# Nanobody mutations at the surface of a PepSY domain

The site on the PepSY domain-containing protein from Nonomuraea posed a mixed chemical problem. A binder had to cover strands bearing valine, leucine and tryptophan while also accommodating exposed backbone and an acidic patch on a neighboring helix. All structures and binding effects described here were computed, not measured.

Target sequence: MDAVKGSKVLSVQSNNGGRLWEVQLAGPDGTERLLEVDDLGRVSGVRVKDTGQGEKARVLGISKDARLSFDDAAAKVSSVVPEGRITHMSLDRYGDDALVWDADVLTSEGVWRGVKVDARSGAVTKNG

Starting nanobody: QLQLVESGGGLVQPGGSLRLSCEASGFTLEGSISYWYRQAPGKQRELVAFIIGERVTTYADSVKGRFTISRDNAKNTVYLQMNSLRPEDTAIYYCVTILVDDDEVTEYWGKGTPVTVSS

Predicted structure:
């Protein structure tokens, strides 16, 4: 019996001053789930979005095409913005088939940084 | 078989430190959401901290500045570093991981590791 396959994190978003996190997960078949985790640890599993097979195929495609996982991308972000806290990060396609982890980071000094990590090559771009 | 096994609990004096570990087997922690909960005798379980990936963390107000959650994907282990311990931190500490499979969201719980803070 194989190990239970886990979902992949597609996005995280901090809300309410960090007291609520929204987490978007992609299951092995491309089904998306949105979870909310509050500052009491309560998890509200929002319903599975009823999406067409085209959207499931798209989600599967971006999940499989990404060479860097959420944690790989987060590590890259941390290397270029030390002591920053990620408040948002998401994986999606942009423009001419670019696959990108797009992150918002808040530094300890209260400065916002945008960081993009190419999900295949690992190349990092900061927004100026 | 999916398991979460906590360790590192024990008896410690106020002001002391402990490091709890939670090793996962049967699945990988990468991409999951992991938690530490605690339950004191006669009280309801309460959140201590959670972590998404290795770097996105949240803490209960009662432990902010004293506790640090971390995760090492290579060791498939979640940690809780507890500093400046107080008697009110006495509880059984549970490691929890959320897994999402095809049609369900499932919380997996460890058996717990007791922590006693007493002089």
């Amino acid at each position: 019996m194989d190990a239970v396959k886990g979902s992949k994190v597609l996005s995280v978003q901090s809300n309410n001053g960090g007291r609520l996190w929204e987490v978007q997960l992609a299951g092995p078949d491309g089904t998306e789930r949105l979870l909310e985790v509050d500052d009491l640890g309560r998890v509200s599993g929002v319903r599975v979005k009823d999406t067409g097979q085209g959207e499931k195929a798209r989600v599967l495609g971006i999940s499989k095409d990404a060479r860097l996982s959420f944690d790989d991308a987060a590590a890259k972000v941390s290397s270029v913005v030390p002591e920053g806290r990620i408040t948002h990060m998401s994986l999606d396609r942009y423009g001419d088939d670019a696959l990108v982890w797009d992150a918002d980071v808040l530094t300890s000094e209260g400065v916002w940084r945008g960081v993009k990590v190419d999900a295949r090559s690992g190349a990092v771009t900061k927004n100026g | 078989q999916l398991q979460l096994v906590e360790s590192g609990g024990g008896l410690v004096q106020p002001g002391g430190s402990l490091r709890l570990s939670c090793e996962a087997s049967g699945f990988t922690l990468e991409g999951s959401i992991s938690y530490w909960y605690r339950q004191a005798p006669g009280k309801q379980r309460e959140l201590v901290a959670f972590i998404i990936g290795e770097r996105v963390t949240t803490y209960a107000d009662s432990v902010k500045g004293r506790f640090t959650i971390s995760r090492d994907n290579a060791k498939n282990t979640v940690y809780l570093q507890m500093n400046s311990l107080r008697p009110e931190d006495t509880a059984i500490y549970y490691c929890v991981t959320i897994l999402v499979d095809d049609d369900e969201v499932t919380e997996y719980w460890g058996k717990g590791t007791p922590v006693t803070v007493s002089s």

Numbering is sequential along each chain rather than by an antibody scheme, and residues belong to the binder unless marked as the target's. Each mutant was compared with the reference, the best design so far, and was carried forward only where stated.

## Ser32 to Thr

Ser32, in CDR1, had no persistent contact with the target. Threonine was predicted to stabilize the complex, and this mutant became the reference. Thr32 also stayed clear of the target, but Asp101 gained a backbone hydrogen bond to target Arg33 and Asp102 met target Pro28, suggesting an indirect effect.

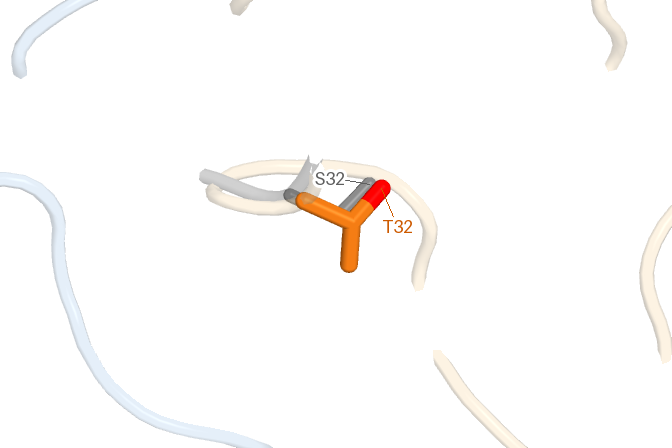
Ser32 to Thr, with the old side chain gray and the new one orange; target residues, otherwise blue, are too distant to appear. Throughout, dashed lines are the polar contacts of just the one model drawn; the discussion ignores those that don't recur across predictions.

## Ile98 to Phe

Ile98, in CDR3, rested against target Val43. The mutation was predicted to be damaging. Phenylalanine kept that contact, but Val100 lost its backbone pairing with target Ser7, possibly because the rigid ring shifted the loop.

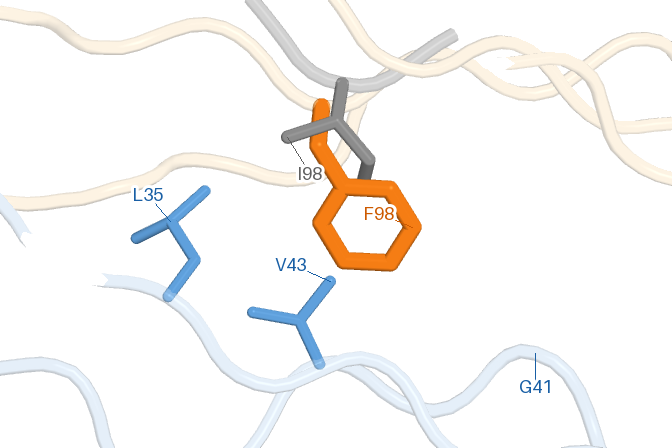
Ile98 to Phe, with target Leu35, Gly41 and Val43.

## Glu107 to Lys

Glu107, in CDR3, lacked a regular partner on the target. Lysine was predicted to be tolerated. It hydrogen-bonded to the backbone of target Gly41 as Tyr37 lost its own bond there, so gains and losses may have cancelled.

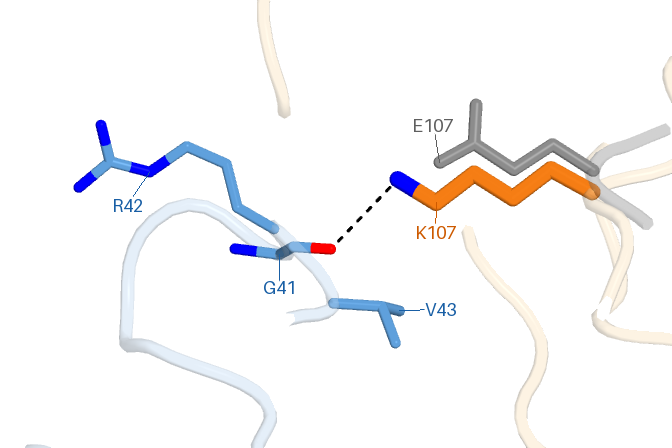
Glu107 to Lys, with target Gly41, Arg42 and Val43.

## Glu54 to Arg

Glu54, in CDR2, lay against target Asp71 and bonded to it through its backbone. Arginine was predicted to destabilize the complex severely. Both contacts survived and the charges looked complementary, so local chemistry did not explain the result. Farther away, Gly26 lost its backbone pairing with target Val4.

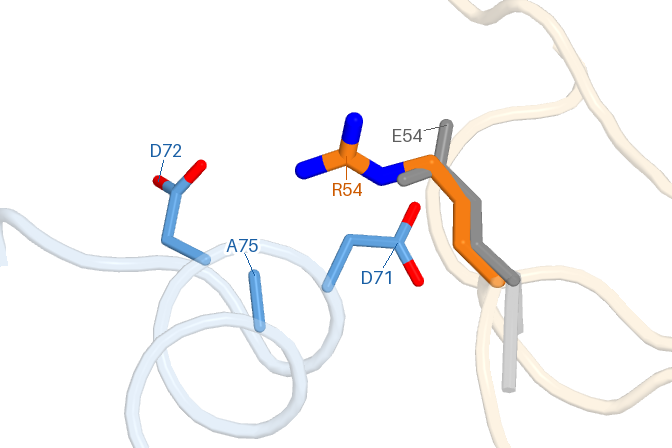
Glu54 to Arg, with target Asp71, Asp72 and Ala75.

## Gly31 to Tyr and Asp101 to Ser

Gly31, in CDR1, grazed target Ser7, Val9 and Leu25, while Asp101, in CDR3, made a backbone bond to target Arg33. Together the mutations were predicted to be damaging. Tyr31 pressed against target Ser7 and Lys8, and Ser101 gave up the bond. Either change could have been responsible.

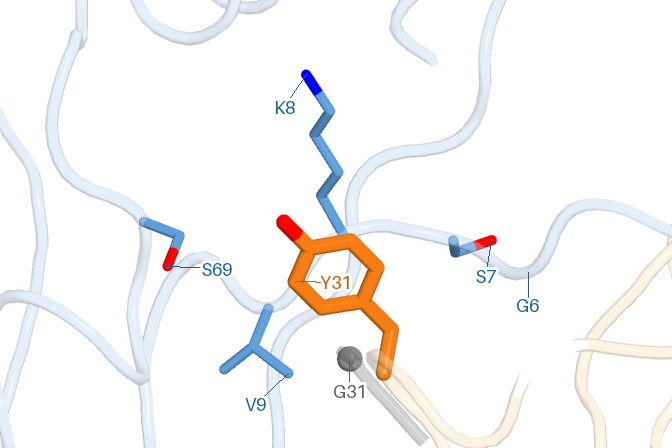
Gly31 to Tyr, with target Ser7, Lys8 and Val9.

## Thr58 to His and Ile98 to Asp

Thr58, in CDR2, hydrogen-bonded to target Trp21, and Ile98 covered target Val43. Predicted stability was essentially unchanged. His58 bonded to the backbones of target Gly18 and Asp39, perhaps offsetting the nonpolar contact that Asp98 mostly surrendered.

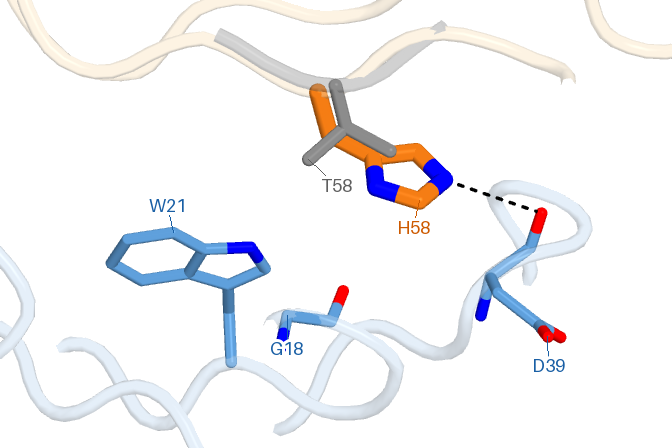
Thr58 to His, with target Gly18, Trp21 and Asp39.

## Asp102 to Trp

Asp102, in CDR3, touched target Pro28 and made a backbone bond to target Arg33. Tryptophan was predicted to destabilize the complex. It only skimmed the surface, and positions 101 and 102 both lost their bonds to target Arg33, suggesting that the loop accommodated its bulk poorly.

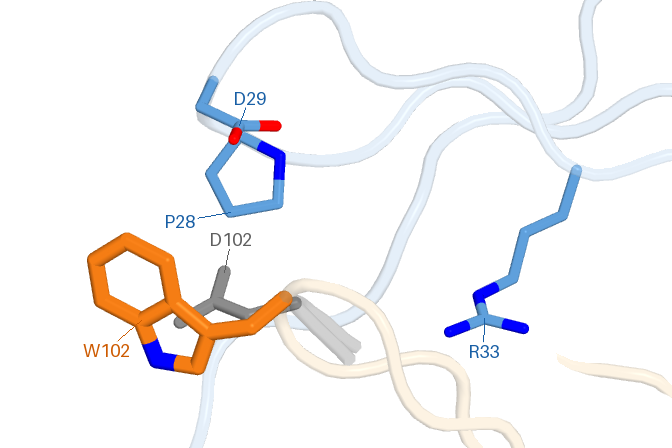
Asp102 to Trp, with target Pro28, Asp29 and Arg33.

## Val100 to Gln

Val100, in CDR3, sat among target Ser7, Leu25 and Arg33, with its backbone bonded to the serine. This mutation was predicted to be highly damaging. Glutamine still reached target Leu25 and Arg33 but lost the serine. The niche probably suited a compact nonpolar group better.

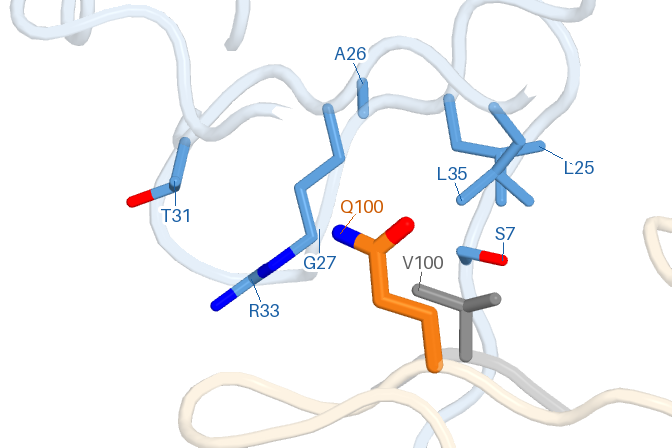
Val100 to Gln, with target Ser7, Leu25 and Arg33.

## Gly26 to Val and Thr58 to Ile

Gly26, in CDR1, paired backbones with target Val4, and Thr58 bonded to target Trp21. Strong destabilization was predicted. Val26 hardly reached its partner, and Ile58 touched the tryptophan with no hydroxyl to offer. Either lost hydrogen bond may have contributed.

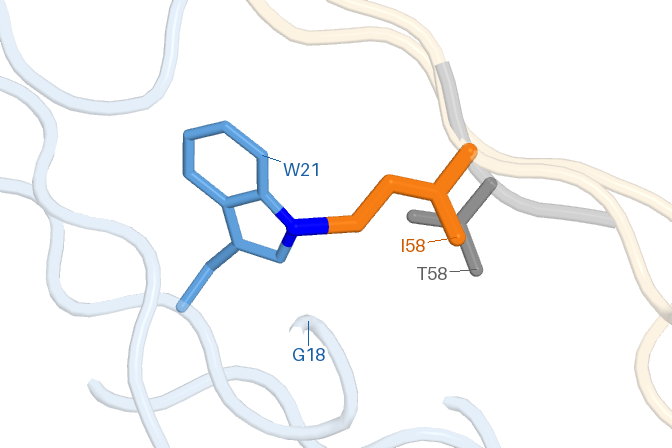
Thr58 to Ile, with target Gly18 and Trp21.

## Phe50 to Gln and Asp103 to Glu

Phe50, in CDR2, covered target Trp21, Val37 and Gly41, whereas Asp103, in CDR3, merely brushed target Arg33. The pair was predicted to be very damaging, although the complex could not be modelled reliably enough to assign contacts. Removing the ring from a hydrophobic patch was a plausible cause, but was not tested alone.

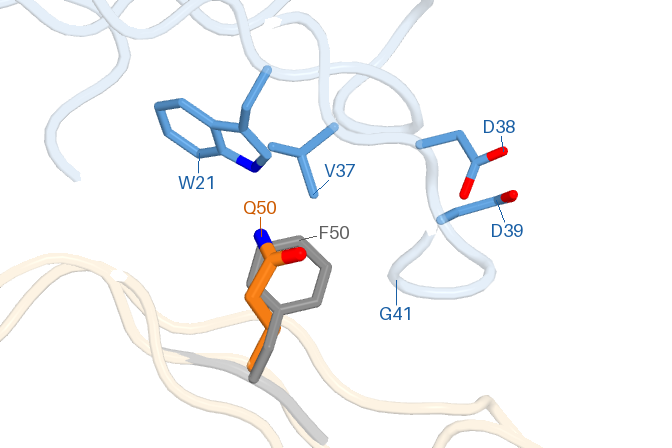
Phe50 to Gln, with target Trp21, Val37 and Gly41.

## Glu54 to Gly, Asp102 to Gly, Val105 to Ala and Glu107 to Lys

Glu54 contacted target Asp71, Asp102 met target Pro28 and Arg33, Val105 leaned on the same arginine, and Glu107 had no lasting partner. The combination was predicted to be advantageous and became the reference.

Gly54 nearly left the target, Gly102 kept the backbone bond to target Arg33, Ala105 settled against target Val46, and Lys107 bonded to the backbone of target Gly41. Gly31 gained a backbone pairing with target Val9 as Gly26 and Val100 lost theirs. Smaller side chains may have let the binder reseat, though no single mutation could be credited.

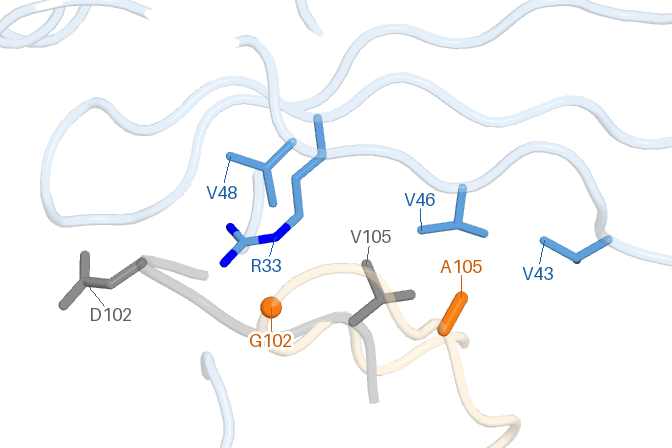
Asp102 to Gly and Val105 to Ala, with the old binder superimposed on the new pose, beside target Arg33 and Val46.

## Gly31 to Leu

Gly31 now bonded through its backbone to target Val9 and Asp71. Leucine was predicted to destabilize the complex greatly. It lay against target Ser7 without either bond, and Glu30 lost its bond to target Ser69. As with tyrosine, a side chain here probably obstructed close backbone approach.

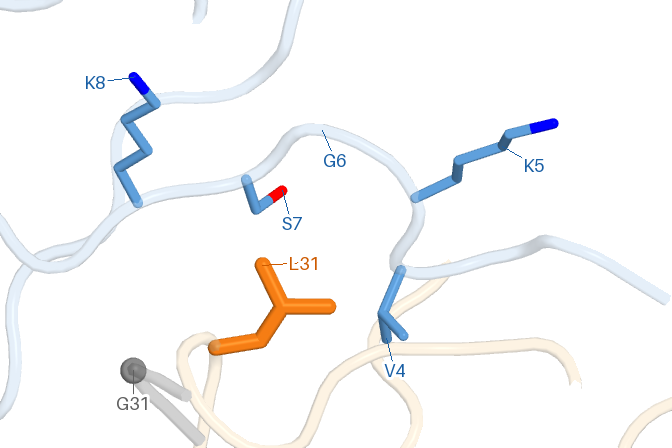
Gly31 to Leu, with the old binder superimposed on the new pose, beside target Ser7 and Lys8.

## Arg55 to Asn

Arg55, in CDR2, touched Ala74 and hydrogen-bonded to Ser78 on the target helix. Asparagine, predicted to be advantageous, entered the reference. It kept the bond, while Ile52 reached target Val23 and the Gly54 backbone bonded to target Asp71. The shorter side chain may have let CDR2 sit closer.

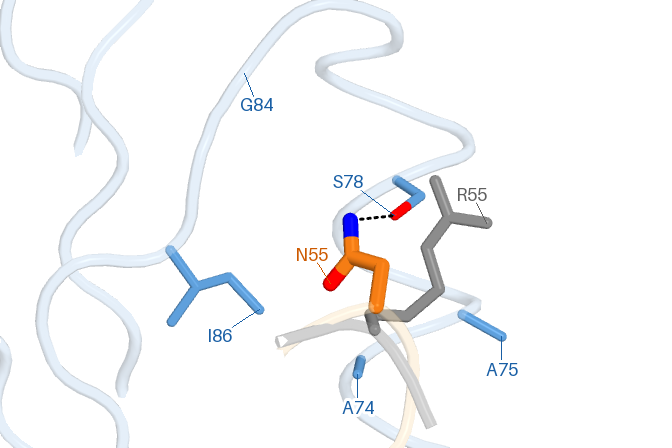
Arg55 to Asn, with target Ala74, Ala75 and Ser78.

## Ile98 to Met and Asp103 to Asn

Ile98 contacted target Val43, and Asp103 grazed target Val46, Arg47 and Val48. The mutant was predicted to be about as stable a complex as the reference. Methionine appeared to fill the same nonpolar role, and a new bond from Asn103 to the backbone of target Val48 brought no evident net benefit.

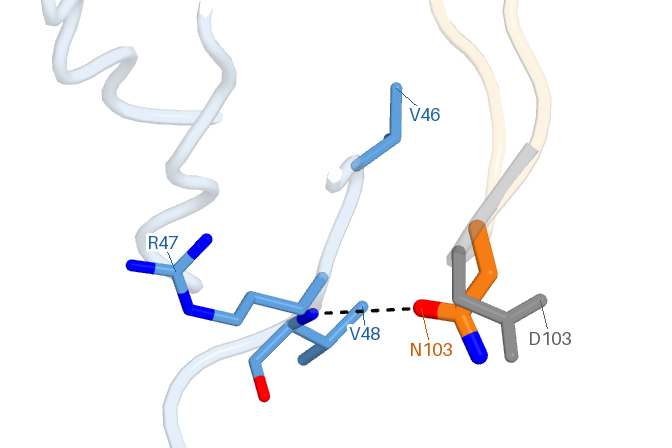
Asp103 to Asn, with target Val46, Arg47 and Val48.

## Val56 to Tyr

Val56, in CDR2, nestled among target Trp21, Phe70 and Ile86. Tyrosine was predicted to be severely damaging. It retained these neighbors, added target Val12 and bonded to the backbone of target Ile86. The contacts did not explain the penalty, although the ring may have crowded the pocket.

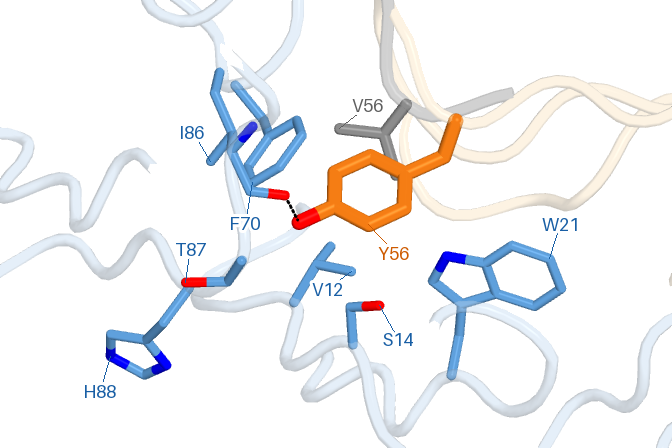
Val56 to Tyr, with target Val12, Trp21, Phe70 and Ile86.

## Thr28 to Trp and Asp103 to Phe

Thr28, in CDR1, hydrogen-bonded to the backbone of target Val4, while Asp103 lay loosely beside target Val46 through Val48. The pair was predicted to be tolerated. Trp28 lost the bonding and Phe103 settled on target Val48, possibly an even trade.

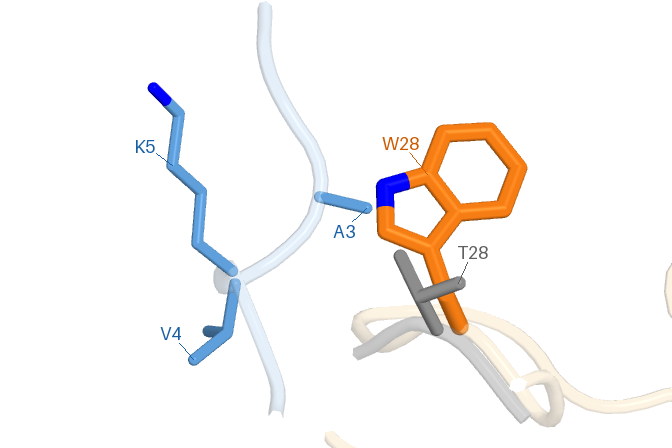
Thr28 to Trp, with target Ala3, Val4 and Lys5.

## Gly54 to His and Ile98 to Leu

Gly54 offered only a backbone bond to target Asp71, and Ile98 still covered target Val43. These mutations were predicted to stabilize the complex and were carried forward. Both contacts persisted, His54 also covered target Ala74 and Ala75, and Gly31 paired with target Val9. Better coverage of the helix may have helped, but could not be separated from the effect of Leu98.

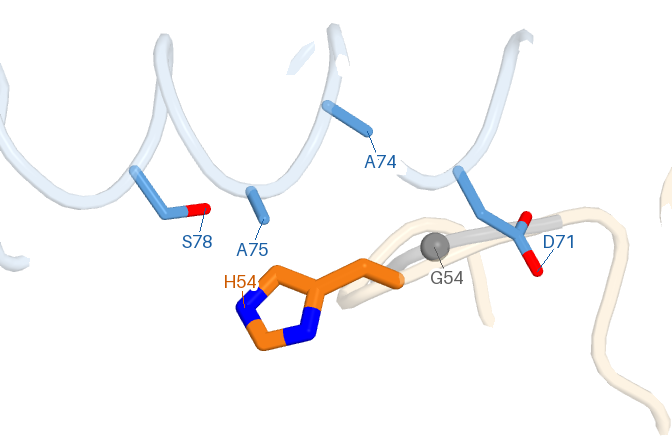
Gly54 to His, with target Asp71, Ala74 and Ala75.

## Glu30 to Trp and Val100 to Ser

Glu30, in CDR1, bonded to target Lys8 and Ser69 near the like charge of target Asp72, and Val100 rested on target Arg33. The prediction was a sharply destabilized complex. Trp30 lay on target Ser69 and Asp71 without hydrogen bonds, while Ser100 exchanged its packing for a bond to target Ser7. His54 and Thr58 also lost their bonds, suggesting that the disturbance spread into CDR2.

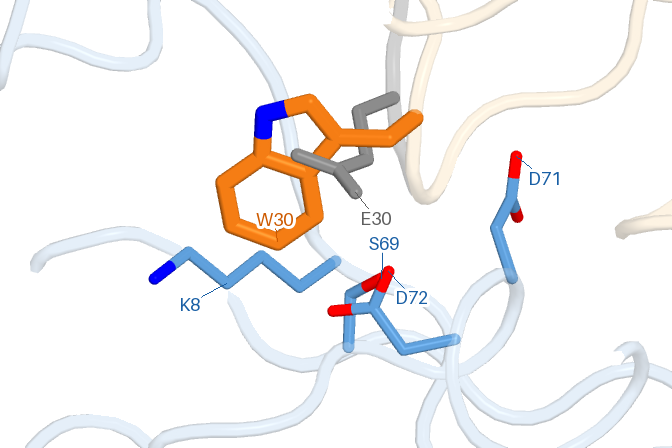
Glu30 to Trp, with target Lys8, Ser69, Asp71 and Asp72.

## The resulting design and the preferences of the site

The best design was the Gly54 to His and Ile98 to Leu mutant, predicted to form a far more stable complex than the starting nanobody, with a confidently modelled interface. It differed from the start by Thr32, His54, Asn55, Leu98, Gly102, Ala105 and Lys107.

Final sequence: QLQLVESGGGLVQPGGSLRLSCEASGFTLEGTISYWYRQAPGKQRELVAFIIGHNVTTYADSVKGRFTISRDNAKNTVYLQMNSLRPEDTAIYYCVTLLVDGDEATKYWGKGTPVTVSS

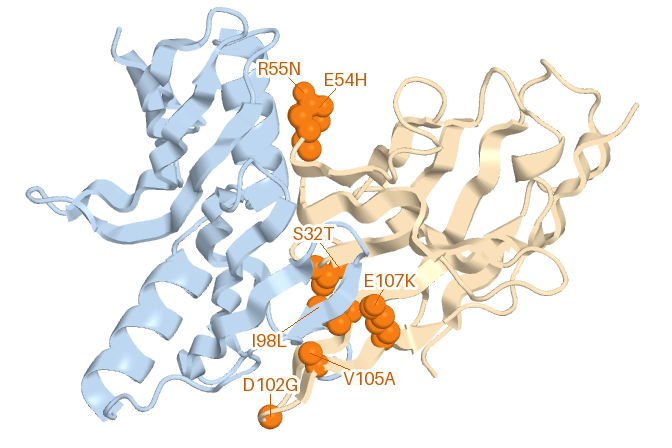
The final complex, with the target pale blue, the binder pale orange and side chains that differ from the start as orange spheres.

The predictions favored a hydrophobic center, with aromatic Phe50 and aliphatic Ile52 and Val56 around target Trp21, flanked by Leu98 on target Val43 and compact Val100 against target Arg33. Along the target helix they favored a short polar residue at 55, in a design where His54 covered the alanines and framework Arg71 and Asn73 engaged target Asp71. Glycine at 31 allowed backbone pairing, threonine was preferred to serine at 32, and Glu30 and Thr58 supplied hydrogen bonds. Position 103 accepted varied chemistry.

The predictions disfavored bulky residues at 31, 56 and 102, phenylalanine at 98, arginine at 54, polar residues at 100 and, less certainly, loss of the ring at 50. Side chains that fitted the available space generally fared better than larger ones, even when those added contacts.